Interviewer: What surface does this 90-residue minibinder cover on its target, a terminase small subunit from an unclassified Caudoviricetes virus? Here are the sequences.

Target: MTNGGGRAYRSVPSDVLPRMELLIRQRYEQIDLYEEQALAAARADAAYDAAKETIKMRKRLLDGVKTNAEAETWAKVDPEVVDLDTQRGVTAGLAKATLLRIDNLDTEIRMLHSLLVKERDTDRLSAQHGPA

Starting binder: DEAEEEIKELIKDLKKLIKLAKKILKSVKLNSKDKRAIENIIIGGENYLKDLKDSGDDSDDEEKAEELEKFLKKQAKKLIKVMDSVQKKQ

Structure prediction before any mutation:
């Protein structure tokens, strides 16, 4: 351990600040991606629901199906509704994966910030005792 | 009595059709022709509900139910035609 002169201090380890800056930049990129993916997921969900409800209405009002439960059974097996349900699941899954990546980035950034704060406190104590 | 219950169920179905039409307007990309068709379904449905409310209780309930069902089916066919066009049904 070496004592520096005056307030001329050794910075934190050379990789902590650049790594933290990189992760913050990546986090902004993932937030932008998440916003696009969340919008796509909301649109896919709405398209699925509109298609399903349209078939339920046809079954109930035009095809003589007496219950909403039976009409829903018909709607859920319709090939176009099944395809939209798949698209809904895929878009929601992509948005969830990006959200989890943002959470992981947050955690790592907080850990690096904690290291930075600890190293600044160590340097401050050294400055109080030095320079000799 | 039985006709009154049928009218209540048909009104519920018309409200569901209007709600679905509004959802389609907000959630589905529509060309201008199809957008206008859905808007007309909403306006026509809401006007029909208003007219039913204003008509009072002394009219023939079986005839009311028949007319409402006919109107409802006509609007449903229009809505389904728009959705078939959008969904690229083969």
């Amino acid at each position: 351990m070496t004592n520096g002169g005056g307030r001329a201090y050794r910075s934190v380890p050379s990789d902590v600040l650049p790594r933290m800056e990189l992760l913050i930049r990546q986090r902004y990129e993932q937030i932008d991606l998440y916003e696009e993916q969340a919008l796509a997921a909301a649109r896919a969900d709405a398209a699925y629901d509109a298609a399903k409800e349209t078939i339920k209405m046809r079954k109930r009002l035009l095809d003589g199906v007496k219950t909403n439960a039976e009409a829903e059974t018909w709607a859920k097996v319709d090939p176009e509704v099944v395809d939209l349900d798949t698209q809904r699941g895929v878009t929601a899954g992509l948005a969830k994966a990006t959200l989890l990546r943002i959470d992981n980035l947050d955690t790592e950034i907080r850990m690096l910030h904690s290291l930075l704060v600890k190293e600044r406190d160590t340097d401050r104590l050294s400055a109080q005792h030095g320079p000799a | 009595d039985e006709a009154e219950e049928e009218i209540k169920e048909l009104i519920k179905d018309l409200k569901k059709l209007i709600k679905l039409a509004k959802k389609i307007l907000k959630s589905v990309k529509l060309n201008s022709k199809d957008k206008r068709a859905i808007e007309n379904i909403i306006i026509g449905g809401e006007n029909y509900l208003k007219d039913l409310k204003d008509s009072g209780d002394d009219s023939d309930d079986e005839e009311k139910a028949e007319e409402l069902e006919k109107f409802l089916k006509k609007q449903a066919k229009k809505l389904i035609k728009v959705m078939d066009s959008v969904q690229k049904k083969q």

Designer: It covers a helical face, mostly the target's R43 to L62, with E80, L84 and Q87 alongside. Alanines, a threonine, a methionine and leucines lie among charged side chains, and binder helices 1 and 3 rest against them. All structures and binding changes here come from computer predictions, with nothing measured.

Interviewer: The first round mutates binder helix 1 with K16Q. What happens?

Designer: Predicted binding is about the same. K16 sits near the target's R60, another positive charge, while neutral Q16 only brushes the target's M57 and N68. Removing that apparent repulsion brings no clear gain, so the starting design remains the running best.

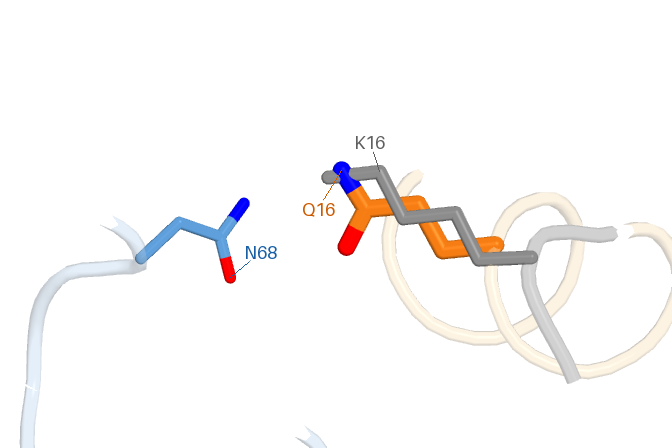
K16Q near target N68, with the old side chain gray, the new one orange and target residues blue. Dashes in these pictures mark polar contacts in a single prediction; only those that persist from model to model count as bonds in the text.

Interviewer: What about K73W/K89N, both in helix 3?

Designer: That variant is predicted to bind far worse, with no reliable placement on the target. K73 rests against the target's L62, whereas K89 has no lasting contact. A bulky tryptophan might crowd the interface, but the pair leaves the cause uncertain.

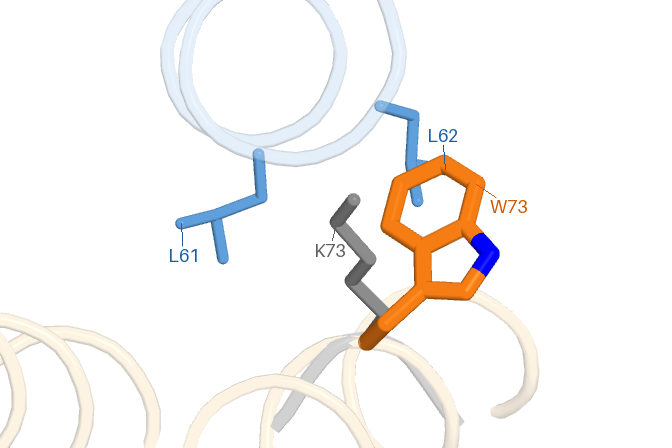
K73W beside target L61 and L62, with the variant laid onto the earlier design's pose.

Interviewer: And K73M by itself?

Designer: It is predicted to bind worse. Methionine meets the target's L61 instead of L62, and the binder's L79 loses the target's T54. Lysine's long carbon stem can pack against leucine while its charge stays in water, which may suit this spot. K73 stays.

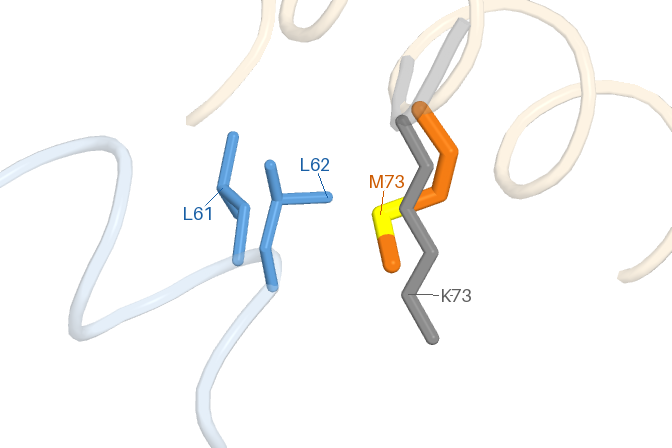
K73M with target L61 and L62.

Interviewer: Back in helix 1, how does K23F fare?

Designer: The model predicts better binding, making this the running best. K23 lies against the target's D49 and forms a salt bridge with it. F23 gives up that charge pairing but covers the target's A46, D49 and A50. Small alanines leave room for a flat ring, and burying them probably outweighs an exposed salt bridge.

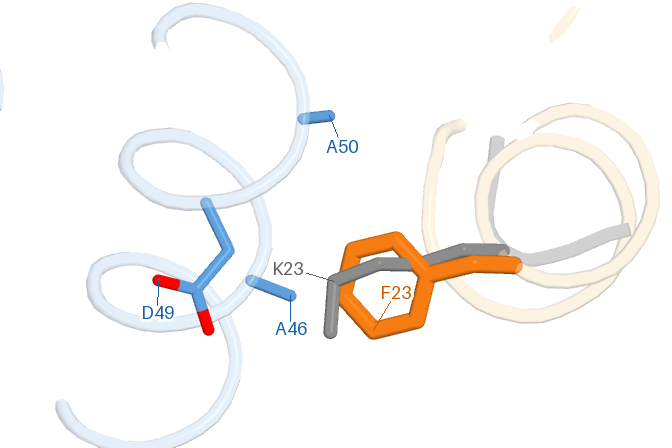
K23F with target A46, D49 and A50.

Interviewer: What does F23Y do to that design?

Designer: Predicted binding becomes far worse, and the binder has no dependable pose in which to compare contacts. Tyrosine adds only a hydroxyl to the ring lying over the target's A46, D49 and A50. Perhaps that rigidly held polar group lacks space or a hydrogen-bond partner. F23 is kept.

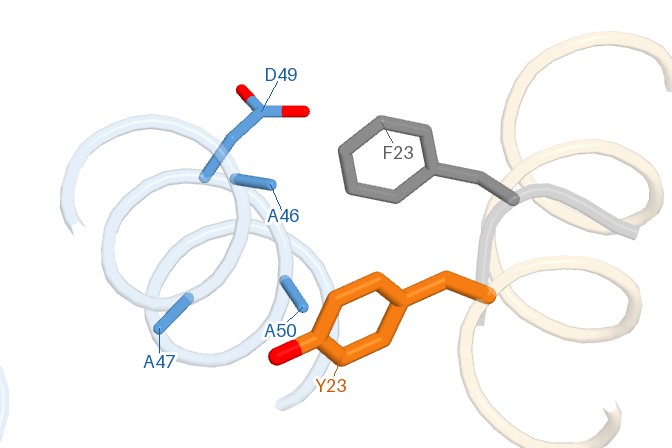
F23Y with target A46, A47, D49 and A50.

Interviewer: Next comes K16Q/Q87I. What is the result?

Designer: The pair is predicted to bind better, and both mutations join the running best. Position 16 grazes the target's N68 before and after. In helix 3, the binder's Q87 contacts the target's E80, while I87 also reaches the target's L84, a natural hydrophobic partner. The binder's I80 gains the target's T54, although its D84 now sits near the target's like-charged E80. Since K16Q made little difference earlier, I87 is the likelier contributor, but it is not tested alone.

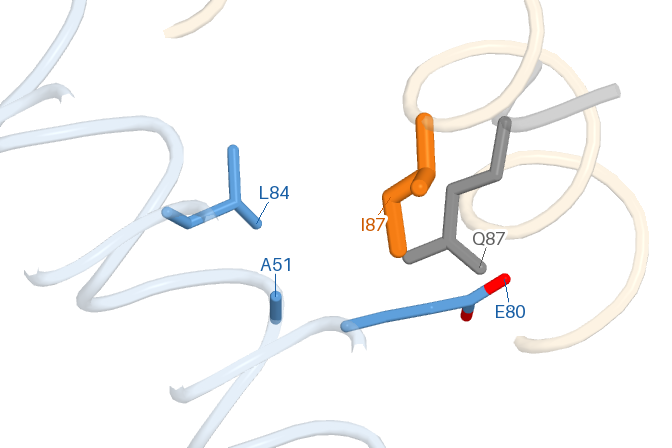
Q87I with target A51, E80 and L84.

Interviewer: How about S27I/Q90H, in helix 1 and at the binder's tail?

Designer: Together they are predicted to bind far worse. Locally they look reasonable: I27 presses on the target's A46, which serine only skims, and H90 settles on the target's L84, where glutamine lightly touches A47, L84 and Q87. But the binder's L79 and I80 both lose the target's M57. Gains at the edge may come at the center's expense, and neither mutation is kept.

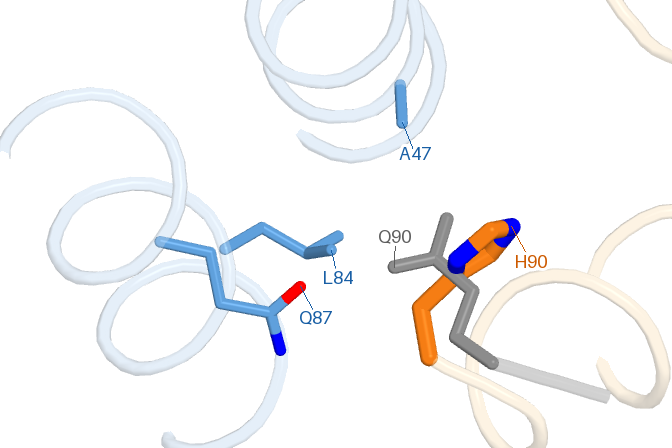
Q90H with target A47, L84 and Q87.

Interviewer: And V28A/L72F?

Designer: Far worse binding is predicted, without a trustworthy pose. V28, in the loop after helix 1, lightly touches the target's A46 and A50, and L72 in helix 3 leans on the target's L61. Shrinking one could leave a gap and enlarging the other could cause crowding, but their effects cannot be separated.

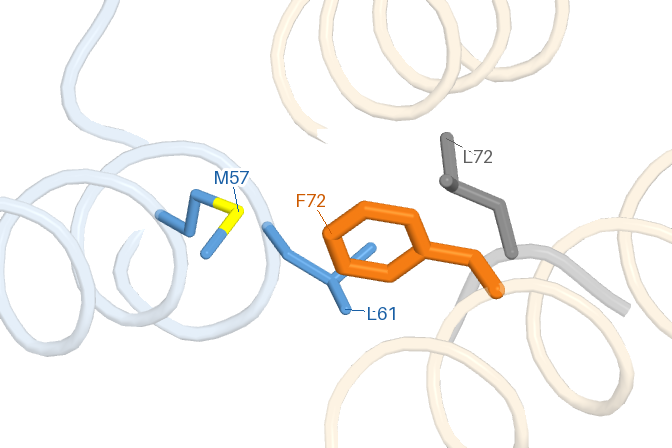
L72F with target M57 and L61.

Interviewer: What does Q90L do alone?

Designer: It leaves predicted binding essentially unchanged. Glutamine brushes the target's A47, L84 and Q87, and leucine only brushes A47 and L84. A hydrophobic side chain probably buries too little here to help, so Q90 stays.

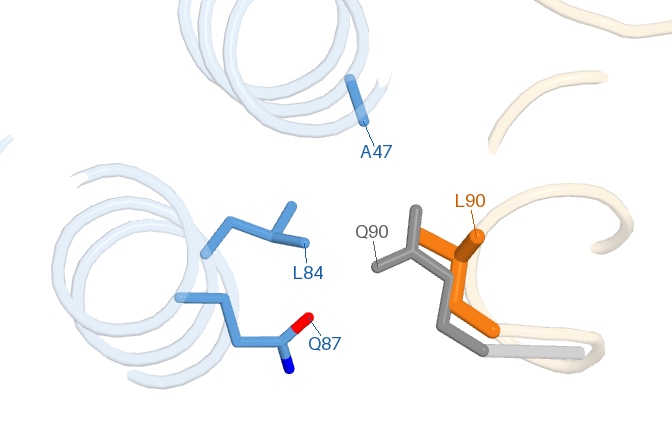
Q90L with target A47, L84 and Q87.

Interviewer: The next round is V28W/D84W. How does it come out?

Designer: It is predicted to bind far worse, and no convincing complex emerges. In the running best, the binder's D84 forms a salt bridge with the target's R58, despite lying near the target's E80. The pair removes that bridge and puts a large ring where V28 skims the target's alanines. Either could be costly.

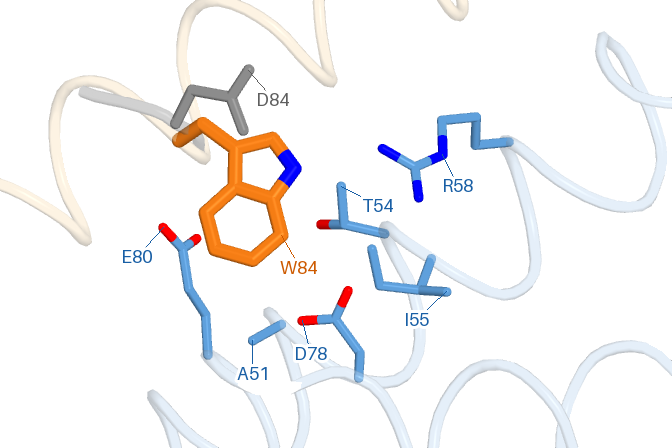
D84W with target A51, T54, I55, R58, D78 and E80.

Interviewer: What about D13M/I80F, one in each contacting helix?

Designer: The prediction is far worse binding, with the binder's position uncertain. D13 forms a salt bridge with the target's R60 and touches L61, while I80 fits against the target's T54, M57 and R58. Methionine cannot keep the charge pairing, and phenylalanine may be too large for its site. Both are dropped, with neither singled out.

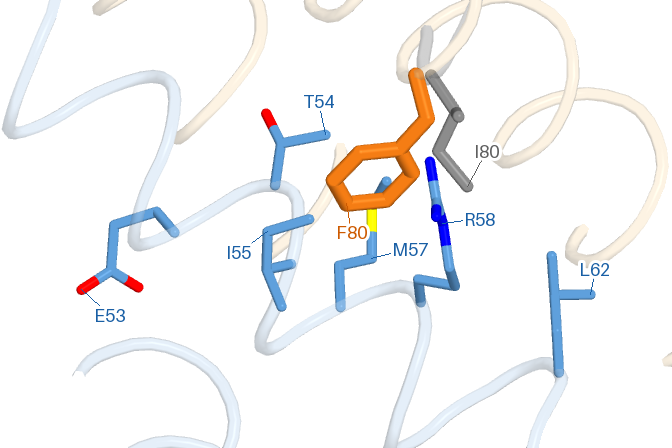
I80F with target E53, T54, I55, M57, R58 and L62, the variant laid onto the earlier design's pose.

Interviewer: And K29V/A76L?

Designer: This design is predicted to bind better and becomes the running best. In the loop, K29 puts a positive charge near the target's R43, whereas V29 packs against that arginine. In helix 3, A76 reaches only the target's M57, but L76 spans M57, L61 and L62. The binder's Q16, L20 and I24 also gain the target's M57, T54 and A50, respectively, while its L79 and I80 lose M57. Relieved repulsion and fuller hydrophobic packing could both contribute.

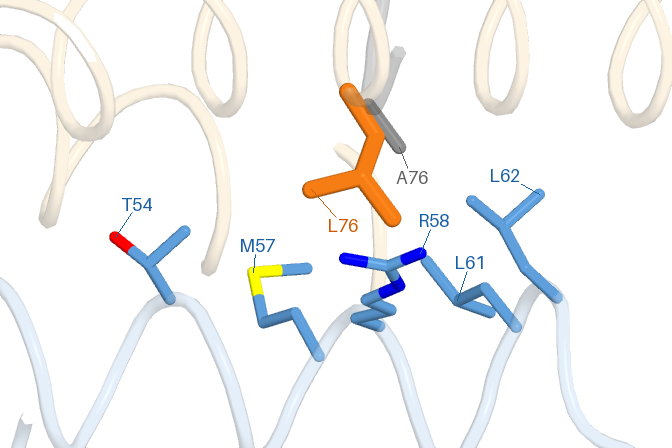
A76L with target T54, M57, R58, L61 and L62.

Interviewer: From there, what does E9D/L79I give?

Designer: It makes little difference to predicted binding. Position 9 has no steady partner with either acid. I79 only grazes the target's T54, where leucine packs, and the binder's I24 and L72 lose the target's A50 and L61. The contacts do not explain why those losses cost so little. The running best stands.

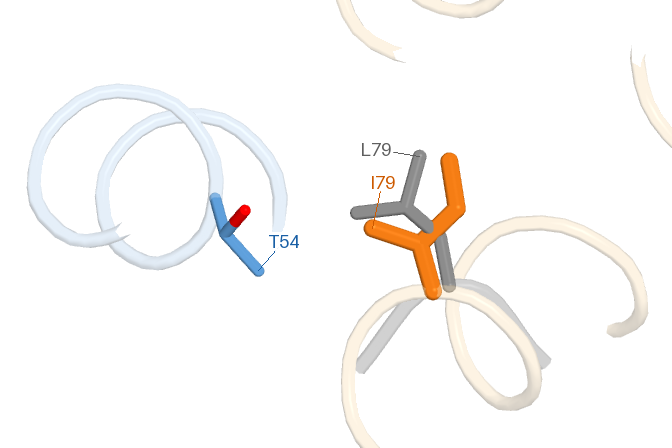
L79I with target T54.

Interviewer: Q90L comes up again on this newer design. What is the outcome?

Designer: Predicted binding is again about level. Both glutamine and leucine make only glancing contact with the target's A47, L84 and Q87. The chain end may be too loosely placed to benefit, and Q90 remains.

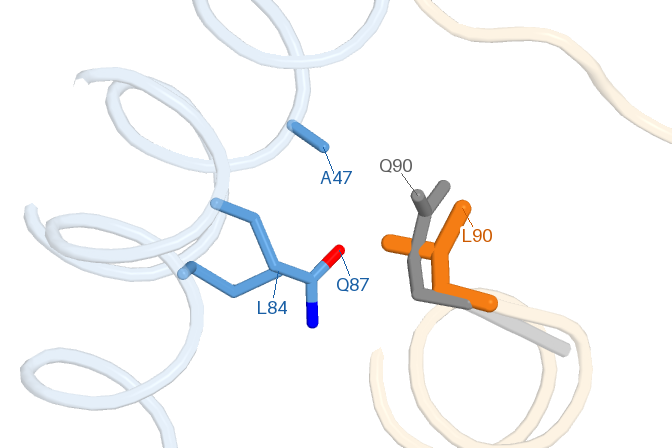
Q90L on the newer design, with target A47, L84 and Q87.

Interviewer: What about K88A, near the end of helix 3?

Designer: No real change in binding is predicted. Neither lysine nor alanine steadily touches the target, and both suit a helix, which plausibly explains the indifference. The mutation is not carried forward.

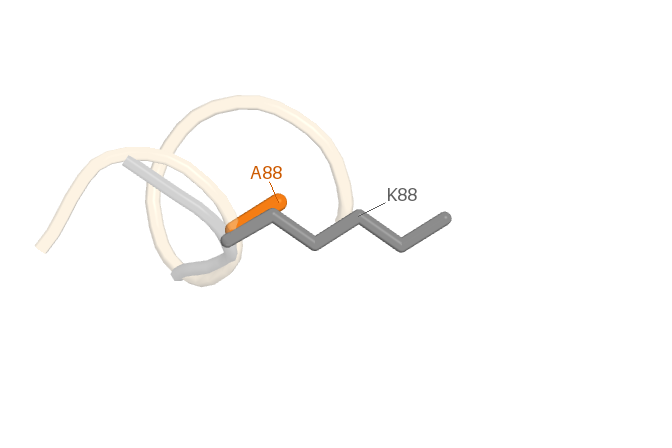
K88A, with no target residue close enough to be drawn.

Interviewer: And S59D, in a binder loop?

Designer: The predicted binding holds about steady. Serine and aspartate both lack a lasting target contact, so the added negative charge has no evident partner there. S59 stays.

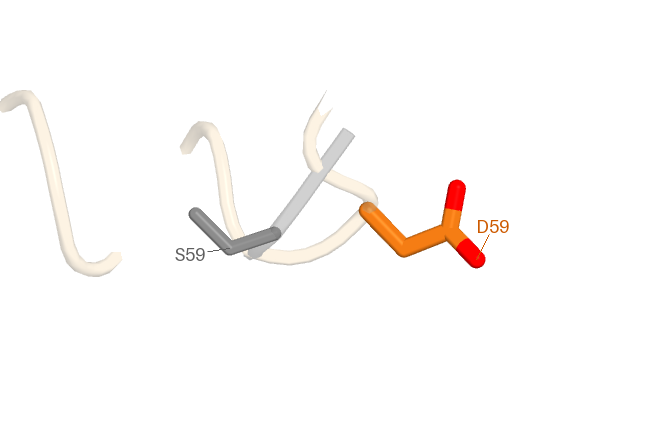
S59D, with no target residue near enough to show.

Interviewer: How does L20F fare in helix 1?

Designer: It is predicted to bind far worse. L20 nestles against the target's E53 and T54, but with F20 the binder takes a different pose, its ring meeting the target's L17, M20 and E21. The original site probably cannot accommodate the ring, so leucine is retained.

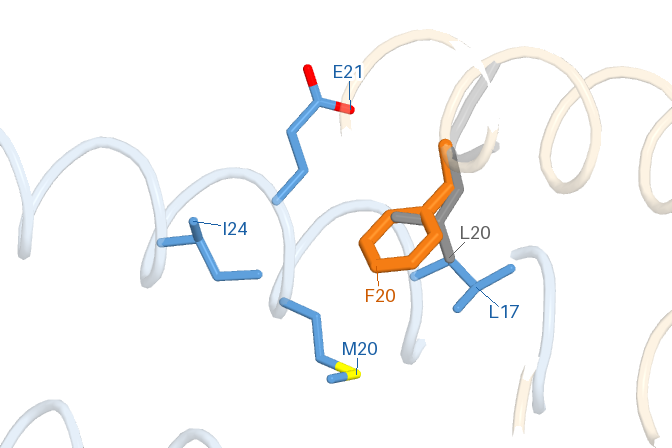
L20F with target L17, M20, E21 and I24, the old binder laid onto the new pose.

Interviewer: What happens with S27N/I80E?

Designer: The pair is predicted to bind about as well as the running best and is not adopted. N27 skims the target's A46, just as serine does. The binder's E80 keeps isoleucine's packing against the target's R58 and adds a salt bridge. The binder's L76 gains R58 too, while Q16 loses the target's M57. The new charge pairing may merely offset the cost of drawing glutamate out of water.

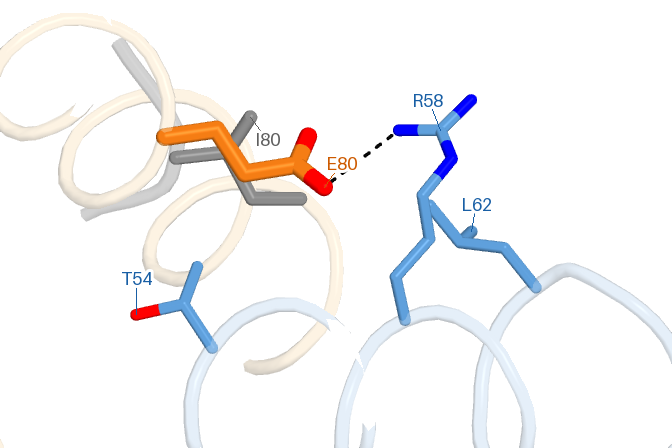
I80E with target T54, R58 and L62.

Interviewer: Which design is best overall?

Designer: The one carrying K16Q/K23F/K29V/A76L/Q87I. It is predicted to bind far better than the start, and its interface is modelled with confidence.

Final binder: DEAEEEIKELIKDLKQLIKLAKFILKSVVLNSKDKRAIENIIIGGENYLKDLKDSGDDSDDEEKAEELEKFLKKQLKKLIKVMDSVIKKQ

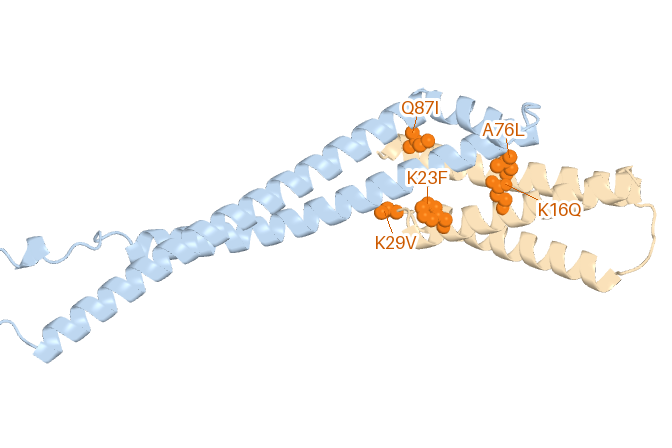
The whole final complex, with the target pale blue, the binder pale orange and side chains that differ from the start as orange spheres.

Interviewer: So what does this target want from a binder?

Designer: The predictions favor hydrophobic side chains sized to each patch. On helix 1, that means phenylalanine at 23 over the target's A46, D49 and A50, and leucine at 20 against E53 and T54. On helix 3, the binder's L76 covers the target's M57, L61 and L62, supported by L17 from helix 1 and by L72, L79 and M83. Toward the edges, the best design has V29 against the target's R43 and I87 against the target's L84, though these and L76 all arrive in paired mutations.

Charge has a place too. The binder's D13 pairs with the target's R60, lysine is preferred to methionine at 73, and position 80 appears to accept isoleucine or glutamate beside the target's R58. Little is gained from the substitutions tried at binder positions 59 and 88, or from leucine at 90. The predictions argue against tyrosine at 23 and phenylalanine at 20 and, less certainly because they come in pairs, against large rings at 28, 72, 73, 80 and 84.